# Recognition of the Aca2 repressor by a nanobody

A lone arginine stood out in the site examined on the Aca2 repressor, a patch of helices and loops otherwise rich in acidic and aliphatic side chains.

Target sequence: MTNKELQAIRKLLMLDVSEAAEHIGRVSARSWQYWESGRSAVPDDVEQEMLDLASVRIEMMSAIDKRLADGERPKLRFYNKLDEYLADNPDHNVIGWRLSQSVAALYYTEGHADLI

Starting nanobody: EVQLVESGGGLVKPGGSLRLSCAASGFTLSRRNMAWFRQAPGKEREFVSAIDPDGKTEYADSVKGRFTISRDNAKNSLYLQMNSLRAEDTAVYYCARLSVLFSRFGPKNMKYWGQGTLVTVSS

Predicted structure:
Amino acid sequence: MTNKELQAIRKLLMLDVSEAAEHIGRVSARSWQYWESGRSAVPDDVEQEMLDLASVRIEMMSAIDKRLADGERPKLRFYNKLDEYLADNPDHNVIGWRLSQSVAALYYTEGHADLI
Amino acid sequence: EVQLVESGGGLVKPGGSLRLSCAASGFTLSRRNMAWFRQAPGKEREFVSAIDPDGKTEYADSVKGRFTISRDNAKNSLYLQMNSLRAEDTAVYYCARLSVLFSRFGPKNMKYWGQGTLVTVSS
Repeated sequence: MTNKELQAIRKLLMLDVSEAAEHIGRVSARSWQYWESGRSAVPDDVEQEMLDLASVRIEMMSAIDKRLADGERPKLRFYNKLDEYLADNPDHNVIGWRLSQSVAALYYTEGHADLI
Repeated sequence: EVQLVESGGGLVKPGGSLRLSCAASGFTLSRRNMAWFRQAPGKEREFVSAIDPDGKTEYADSVKGRFTISRDNAKNSLYLQMNSLRAEDTAVYYCARLSVLFSRFGPKNMKYWGQGTLVTVSS
């Protein structure tokens, strides 16, 4: 994984550098920024976790696509705040929250869903 | 490829001790939330113990004071020391890794599972 590919996936997932560094890398934000700048190589296990999260996003999209194919116009909750997300999803963390925002925003902007 | 391989299960008398091992490959074990689960015949998988990247440990109430979770970063391995074993500890024991999406050690929140190792506590 290149430094540009790491940054691209992080932004697609709507993750801040600090969030990705803490929950995925288990490093400082500065260490993560060294990976995205190309100053340090992206660790293989970090690459794998980022690719796995991109795959989870695709799975969430496939679930919504099935609802669209069944004739539904989905109403997708967009959680402005982490605390609101965790109230509905108490086992999740900030990564789950950002992933839910990424998917909801996509389907709204593509004209397939209303945000609530 | 992520793999988790448990070993060290067997037959032991009540009050005895056993040490389980879990060899991890395909990731750095010390950077992840790791757990032991167990499943008795006819029952659901239940949480036993966990260790986070900071070394903070968690135990189910039923095993506190008897079981100790640990890891060896050089061997990329997780351990469960089980002392004062009881008949109700009889189960298949699983090594598991928590998904980065979750903060709680529920069985549905685990991304990877080992094959399990059988522990039988019988007189």

All structures and binding outcomes here were computed, not measured. Numbering is sequential along each chain, not by an antibody scheme, and substitutions always refer to the binder.

In the first working design, binder R32 in CDR1 met target I24, D45 and E49, while CDR2 met the target's arginine, R26. CDR3 ran from the target helix bearing E49, D52, L53 and V56 to the loop at D91, H92 and N93.

## 1. R32E and R104L

Binder R32 had formed a salt bridge with target D45, and R104 with target D91. Carrying R32E and R104L, the binder was predicted to attach far less firmly. No reliable pose emerged. Removing positive charges from an acidic interface while adding a negative one probably contributed.

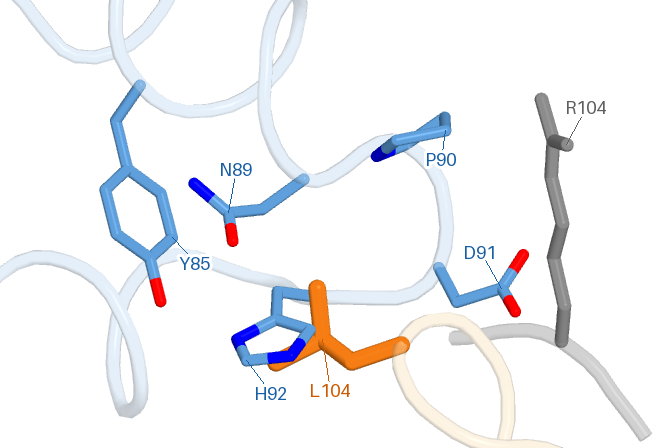
R104L is laid onto the earlier pose near target P90, D91 and H92, with the old side chain gray, the new one orange and target residues blue. Throughout, dashed lines are the polar contacts of just the one model drawn; the text counts only contacts that most of the models share.

## 2. D54P and N109W

Binder D54 had paired with target R26, while N109 grazed target D91. On this prediction, D54P with N109W would make binding much weaker. The binder could not be placed with confidence, so the lost charge, proline's rigidity and tryptophan's bulk all remained possible causes.

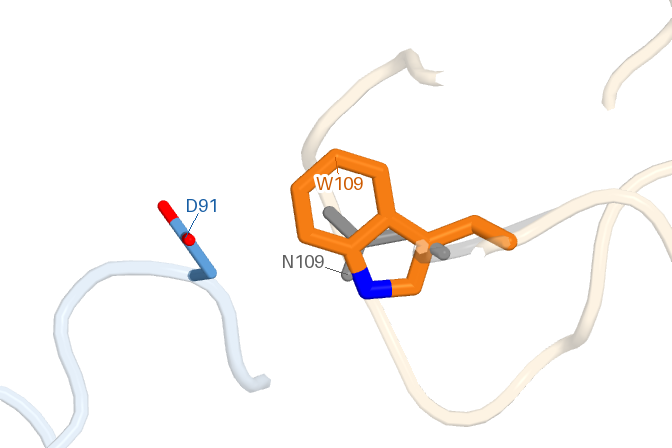
N109W is shown beside target D91.

## 3. R32Y, F102L and S103H

Binder R32 had engaged target I24, D45 and E49; F102 lay against target D91 and H92, whose backbone S103 hydrogen-bonded. When these substitutions were modeled, the complex was greatly destabilized. Without a trustworthy pose, the damage could not be apportioned between CDR1 and CDR3.

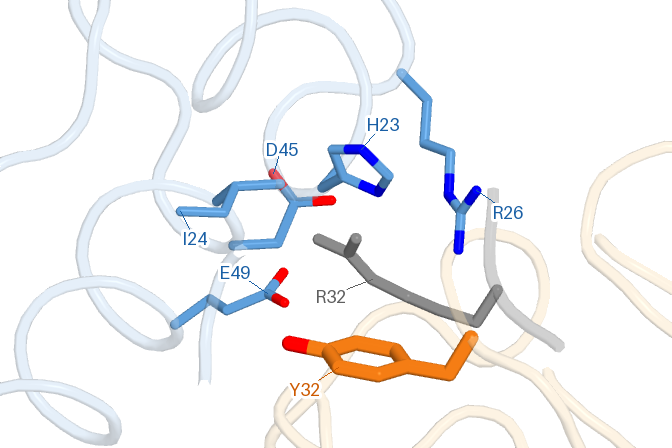
R32Y is shown among target I24, R26, D45 and E49.

## 4. V100T, F102T and K111Y

Binder V100 had rested on target L53 and F102 on the target's D91 loop, while K111 paired with target D52. With the substitutions in place, the modeled binder appeared to fall far short of the working design. Its placement was uncertain, perhaps because nonpolar surface and charge were lost together.

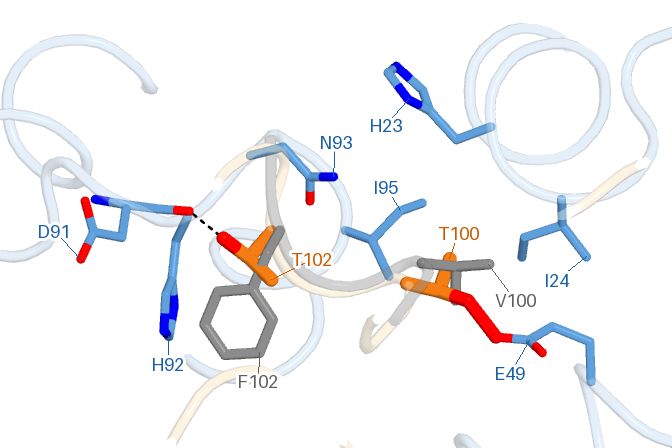
V100T and F102T are shown with target E49, D91, H92 and N93.

## 5. R32T, V100A and Y112R

Binder R32 had paired with target D45, V100 touched target L53, and Y112 brushed target D52. Carrying these substitutions, the binder was expected to hold far less firmly. No dependable pose was found; an added arginine apparently could not offset the shortening of the other side chains.

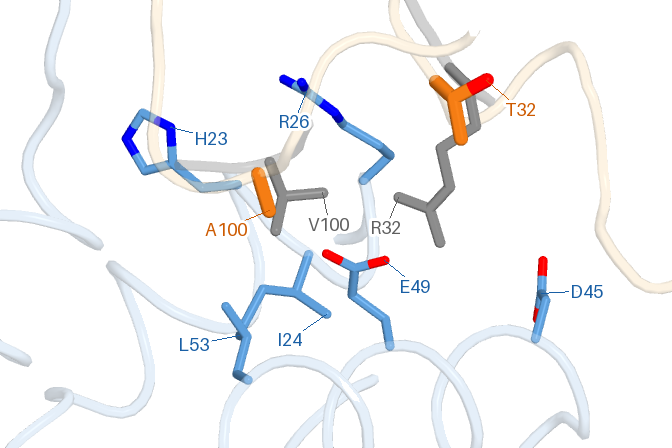
V100A and R32T are shown near target I24, D45, E49 and L53.

## 6. V100Q, R104H and N109K

Binder V100 had contacted target L53, and R104 had paired with target D91, which N109 scarcely reached. By prediction, these substitutions would weaken binding greatly. The geometry was too uncertain to reveal why, and the starting sequence remained the working design.

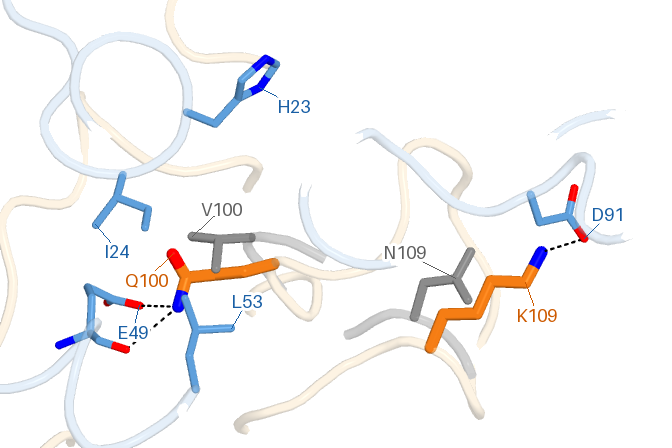
V100Q and N109K are shown with target E49, L53 and D91.

## 7. T28I, L101I and G106R

Binder T28 had grazed target D45, L101 lay against target L53, V56 and I95, and G106 had no steady partner. When the substitutions were modeled, the complex was stabilized, and all three entered the working design.

R106 formed a salt bridge with target D91, and I28 leaned on target D45. I101 kept the backbone hydrogen bond to target N93 and packed against target I95 and G96, while binder K111 lost its pairing with target D52. The added charge beside the acidic loop was a plausible, though unisolated, source of the gain.

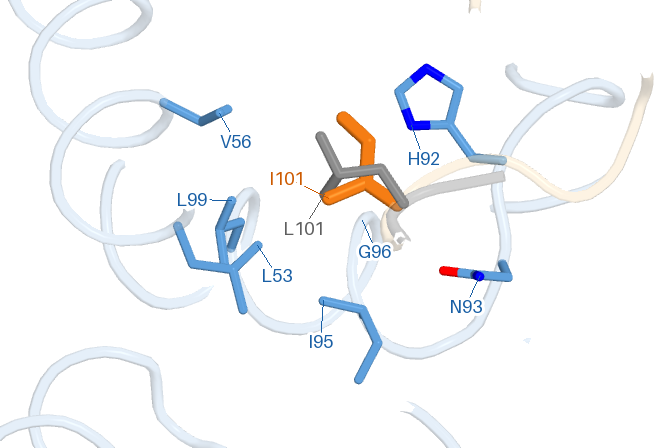
L101I is shown among target L53, V56, N93, I95 and G96.

## 8. F27K, I28K and R31K

Target D45 had been brushed by binder F27, packed against I28 and paired with R31, which also touched target R26. With lysines in place, the modeled binder appeared to underperform the working design.

K27 reached target Q48, K28 found no lasting partner, and K31 met target R26 and the G25 backbone. None paired with D45, suggesting that positive charge needed suitable geometry to help.

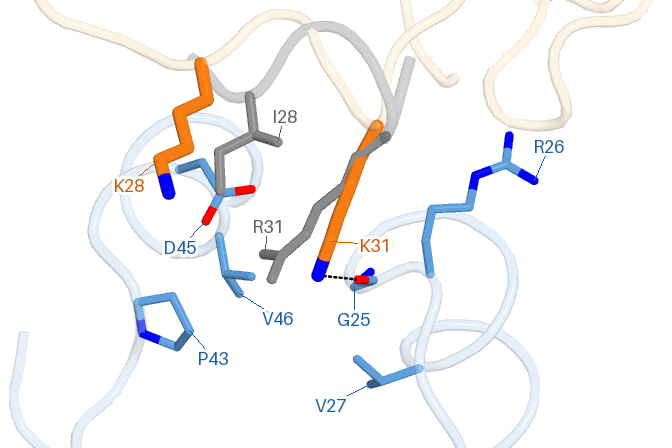
R31K and I28K are shown near target G25, R26 and D45.

## 9. I28T and F102Y

Binder I28 had rested on target D45, and F102 on target D91 and H92. Carrying I28T and F102Y, the binder was predicted to attach about as firmly, and neither was kept. T28 hydrogen-bonded to D45 and Y102 preserved the ring's contacts, so each probably supplied a comparable interaction.

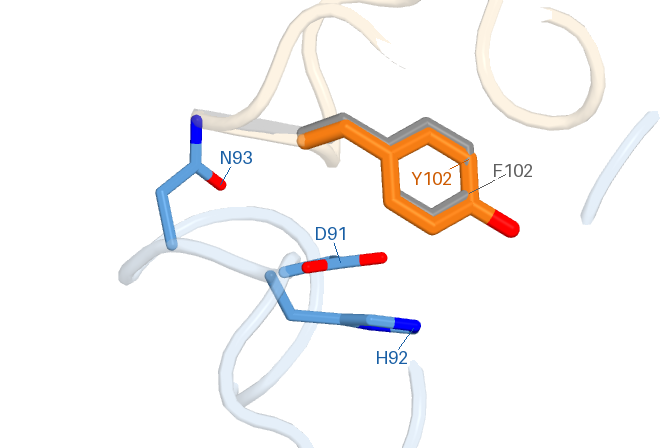
F102Y is shown against target D91, H92 and N93.

## 10. R32F, R97H and Y112T

Binder R32 had hydrogen-bonded to the target's I24 backbone, R97 paired with target E49, and Y112 hydrogen-bonded to target D52. On this prediction, the substitutions would make binding weaker.

F32 still lay on E49 but lacked the hydrogen bond, while H97 and T112 disengaged. New polar contacts from binder R31 and K111 apparently did not repay these losses and the broken pairing of binder D54 with target R26.

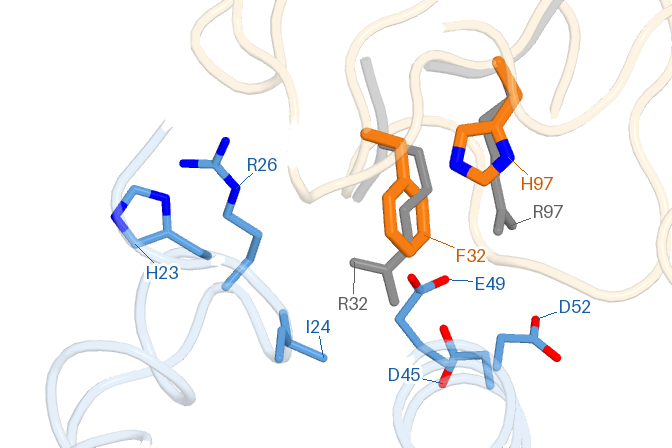
R32F and R97H are shown with target I24, D45, E49 and D52.

## 11. S99L and R104K

Binder S99 had lacked a steady partner, whereas R104 hydrogen-bonded to the target's P90 backbone and paired with target D91. When S99L and R104K were modeled, the complex became more stable, and both joined the working design.

L99 settled on target V56, while K104 merely rested against D91. The new hydrophobic contact may have outweighed the lost polar ones, although neither substitution was tested alone.

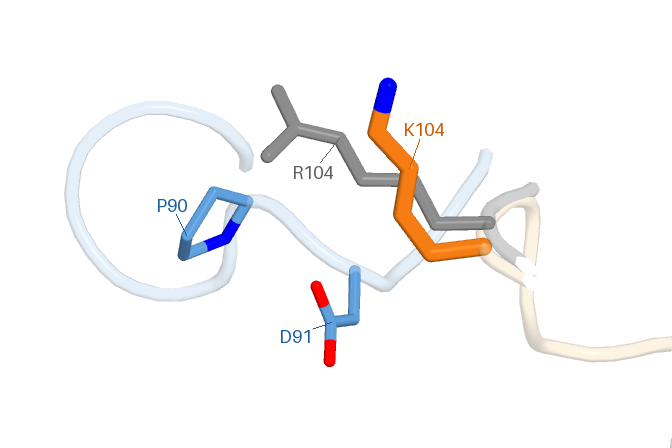
R104K is shown beside target P90 and D91.

## 12. R32S and F102L

Binder R32 had paired with target D45 and E49, and F102 covered target D91 and H92. With R32S and F102L in place, computed binding fell far below that of the working design. No credible pose remained. Serine lacked arginine's reach and charge, and leucine the flat ring; either could have mattered.

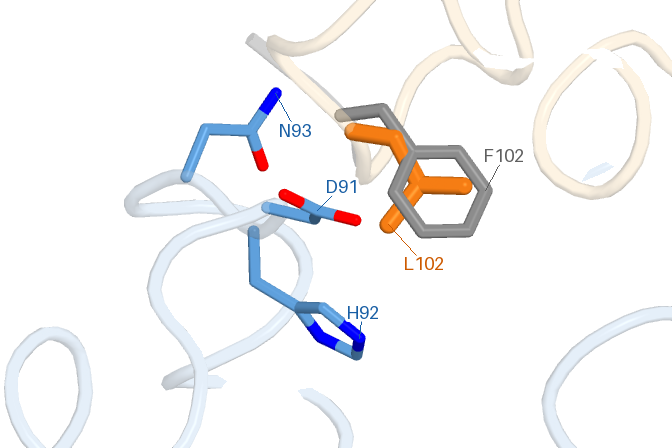
F102L is shown near target D91, H92 and N93.

## 13. I101F and K104R

Binder I101 had packed against target I95 and G96 and bonded to the N93 backbone; K104 touched target D91. Carrying I101F and K104R, the binder was predicted to attach far less firmly.

F101 spread across target residues including L53, V56 and M60, but the backbone bond vanished and binder L99 left V56. R104 still touched D91. Since arginine had been tolerated there earlier, crowding by the ring seemed the likelier cause.

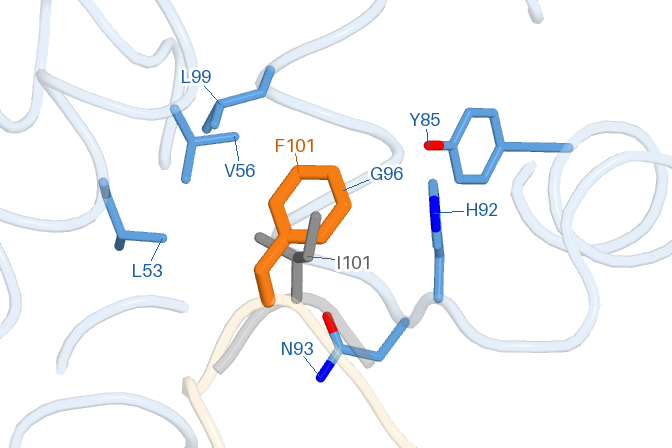
I101F is shown among target L53, V56, H92, N93, G96 and L99.

## 14. G26H, F27N and P53L

Binder G26 and F27 had skimmed target Q48 and D45, respectively, and P53 lay on target R26. On this prediction, the substitutions would make binding much weaker.

H26 had no steady contact, while N27 and L53 kept their predecessors' partners. Binder R32, however, lost target E49 and sat near the like-charged R26, and binder N109 lost a hydrogen bond to target D91. The harm was therefore probably indirect.

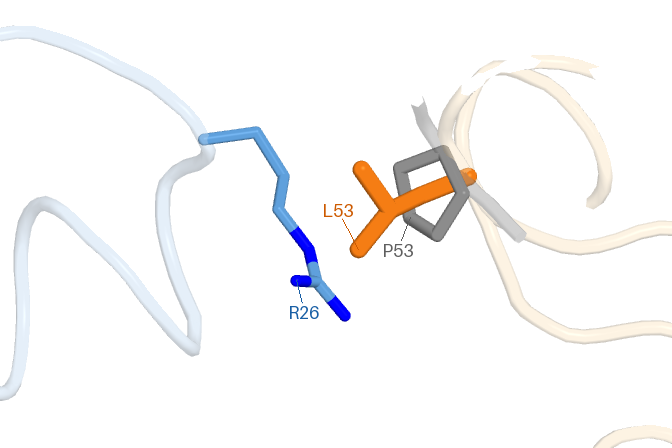
P53L is shown against target R26.

## 15. N33S, R97K and V100N

Binder N33 had made no steady contact, R97 paired with target E49 and D52, and V100 touched target E49, L53 and N93. When these substitutions were modeled, the complex was stabilized, and all were carried forward.

N100 hydrogen-bonded to target E49 and the H23 backbone, K97 kept only the E49 pairing, and S33 stayed free. The amide may have suited this polar margin of the hydrophobic patch, though its share of the gain was not isolated.

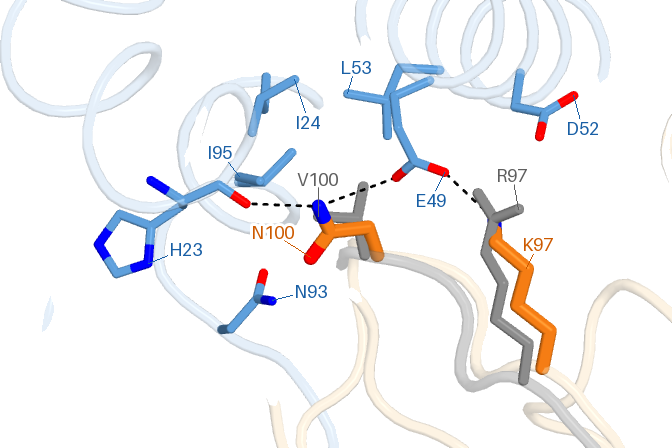
V100N and R97K are shown with target H23, E49, D52 and L53.

## 16. F27L and S103P

Binder F27 had grazed target D45, and S103 hydrogen-bonded to the backbone of target D91 and H92. With F27L and S103P in place, the modeled binder appeared to trail the working design by a wide margin.

L27 remained peripheral, while P103 touched the loop without hydrogen bonding. Proline has neither a backbone NH nor a hydroxyl, which likely explained much of the loss.

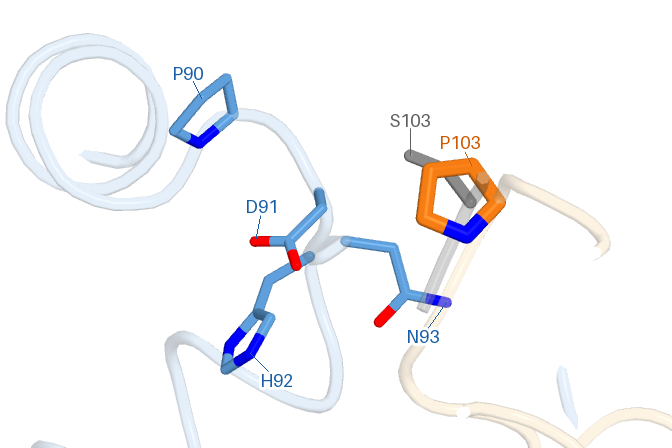
S103P is shown beside target P90, D91, H92 and N93.

## 17. F102R, R106Y and Y112W

Binder F102 had covered target D91 and H92, R106 paired with D91, and Y112 hydrogen-bonded to target D52. Carrying these substitutions, the binder was expected to hold far less firmly.

R102 gained hydrogen bonds to target H92 and N93, but Y106 offered no salt bridge and W112 hardly reached D52. Those losses, with binder L99 leaving target V56 and N100 leaving target H23, probably outweighed the gains.

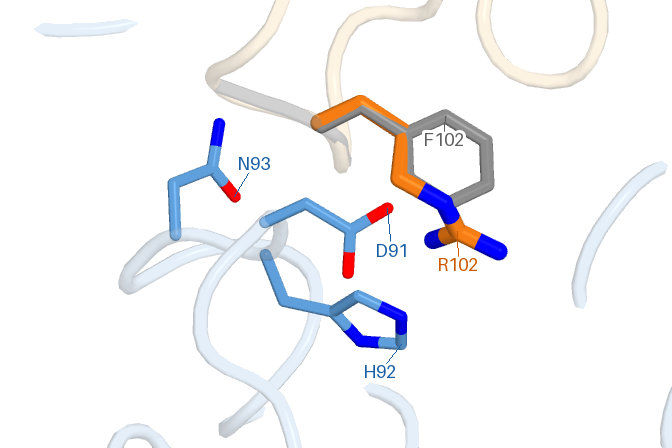
F102R is shown with target D91, H92 and N93.

## 18. L99G and N100V

Binder L99 had rested on target V56, and N100 hydrogen-bonded to target H23 and E49. On this prediction, L99G with N100V would leave binding about the same, so the working design stood.

G99 made no steady contact, but V100 regained target L53 and N93, binder K97 reached target D52, and I101 recovered target I95. The region seemed to allow alternative arrangements of similar worth.

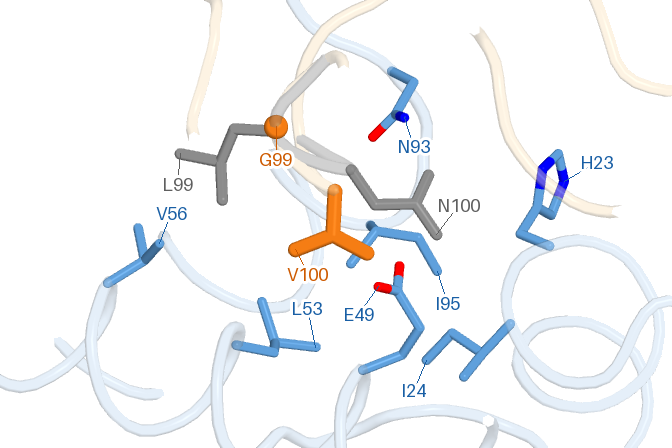
N100V and L99G are shown near target H23, E49, L53, V56 and N93.

## The final design and the target's preferences

Design 15 was the best overall, predicted to bind far better than the start. It carried T28I, N33S, R97K, S99L, V100N, L101I, R104K and G106R.

Final sequence: EVQLVESGGGLVKPGGSLRLSCAASGFILSRRSMAWFRQAPGKEREFVSAIDPDGKTEYADSVKGRFTISRDNAKNSLYLQMNSLRAEDTAVYYCAKLLNIFSKFRPKNMKYWGQGTLVTVSS

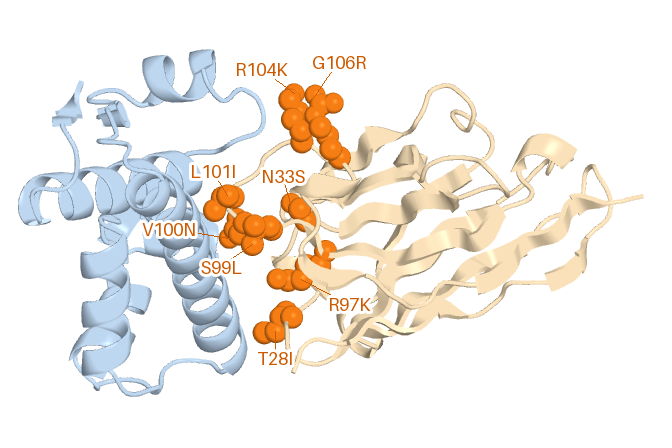
The whole final complex is shown with the target pale blue, the binder pale orange and side chains that differ from the start as orange spheres.

The predictions favored well-placed complementary charges: binder R32 against target D45 and E49, a basic residue at 97 facing E49, R106 beside target D91, and D54 opposite target R26. Along the target's D91 loop, they favored an aliphatic residue at binder position 101, an aromatic ring at 102 and serine at 103, with backbone hydrogen bonds intact. Binder Y112 suited target D52, while positions 28, 99, 100 and 104 allowed some variation.

Designs that replaced binder R32, crowded CDR1 with lysines, or put phenylalanine at 101 or proline at 103 were disfavored, although each such change came with others. Above all, the predictions favored keeping charge pairs and backbone hydrogen bonds aligned over simply adding contact.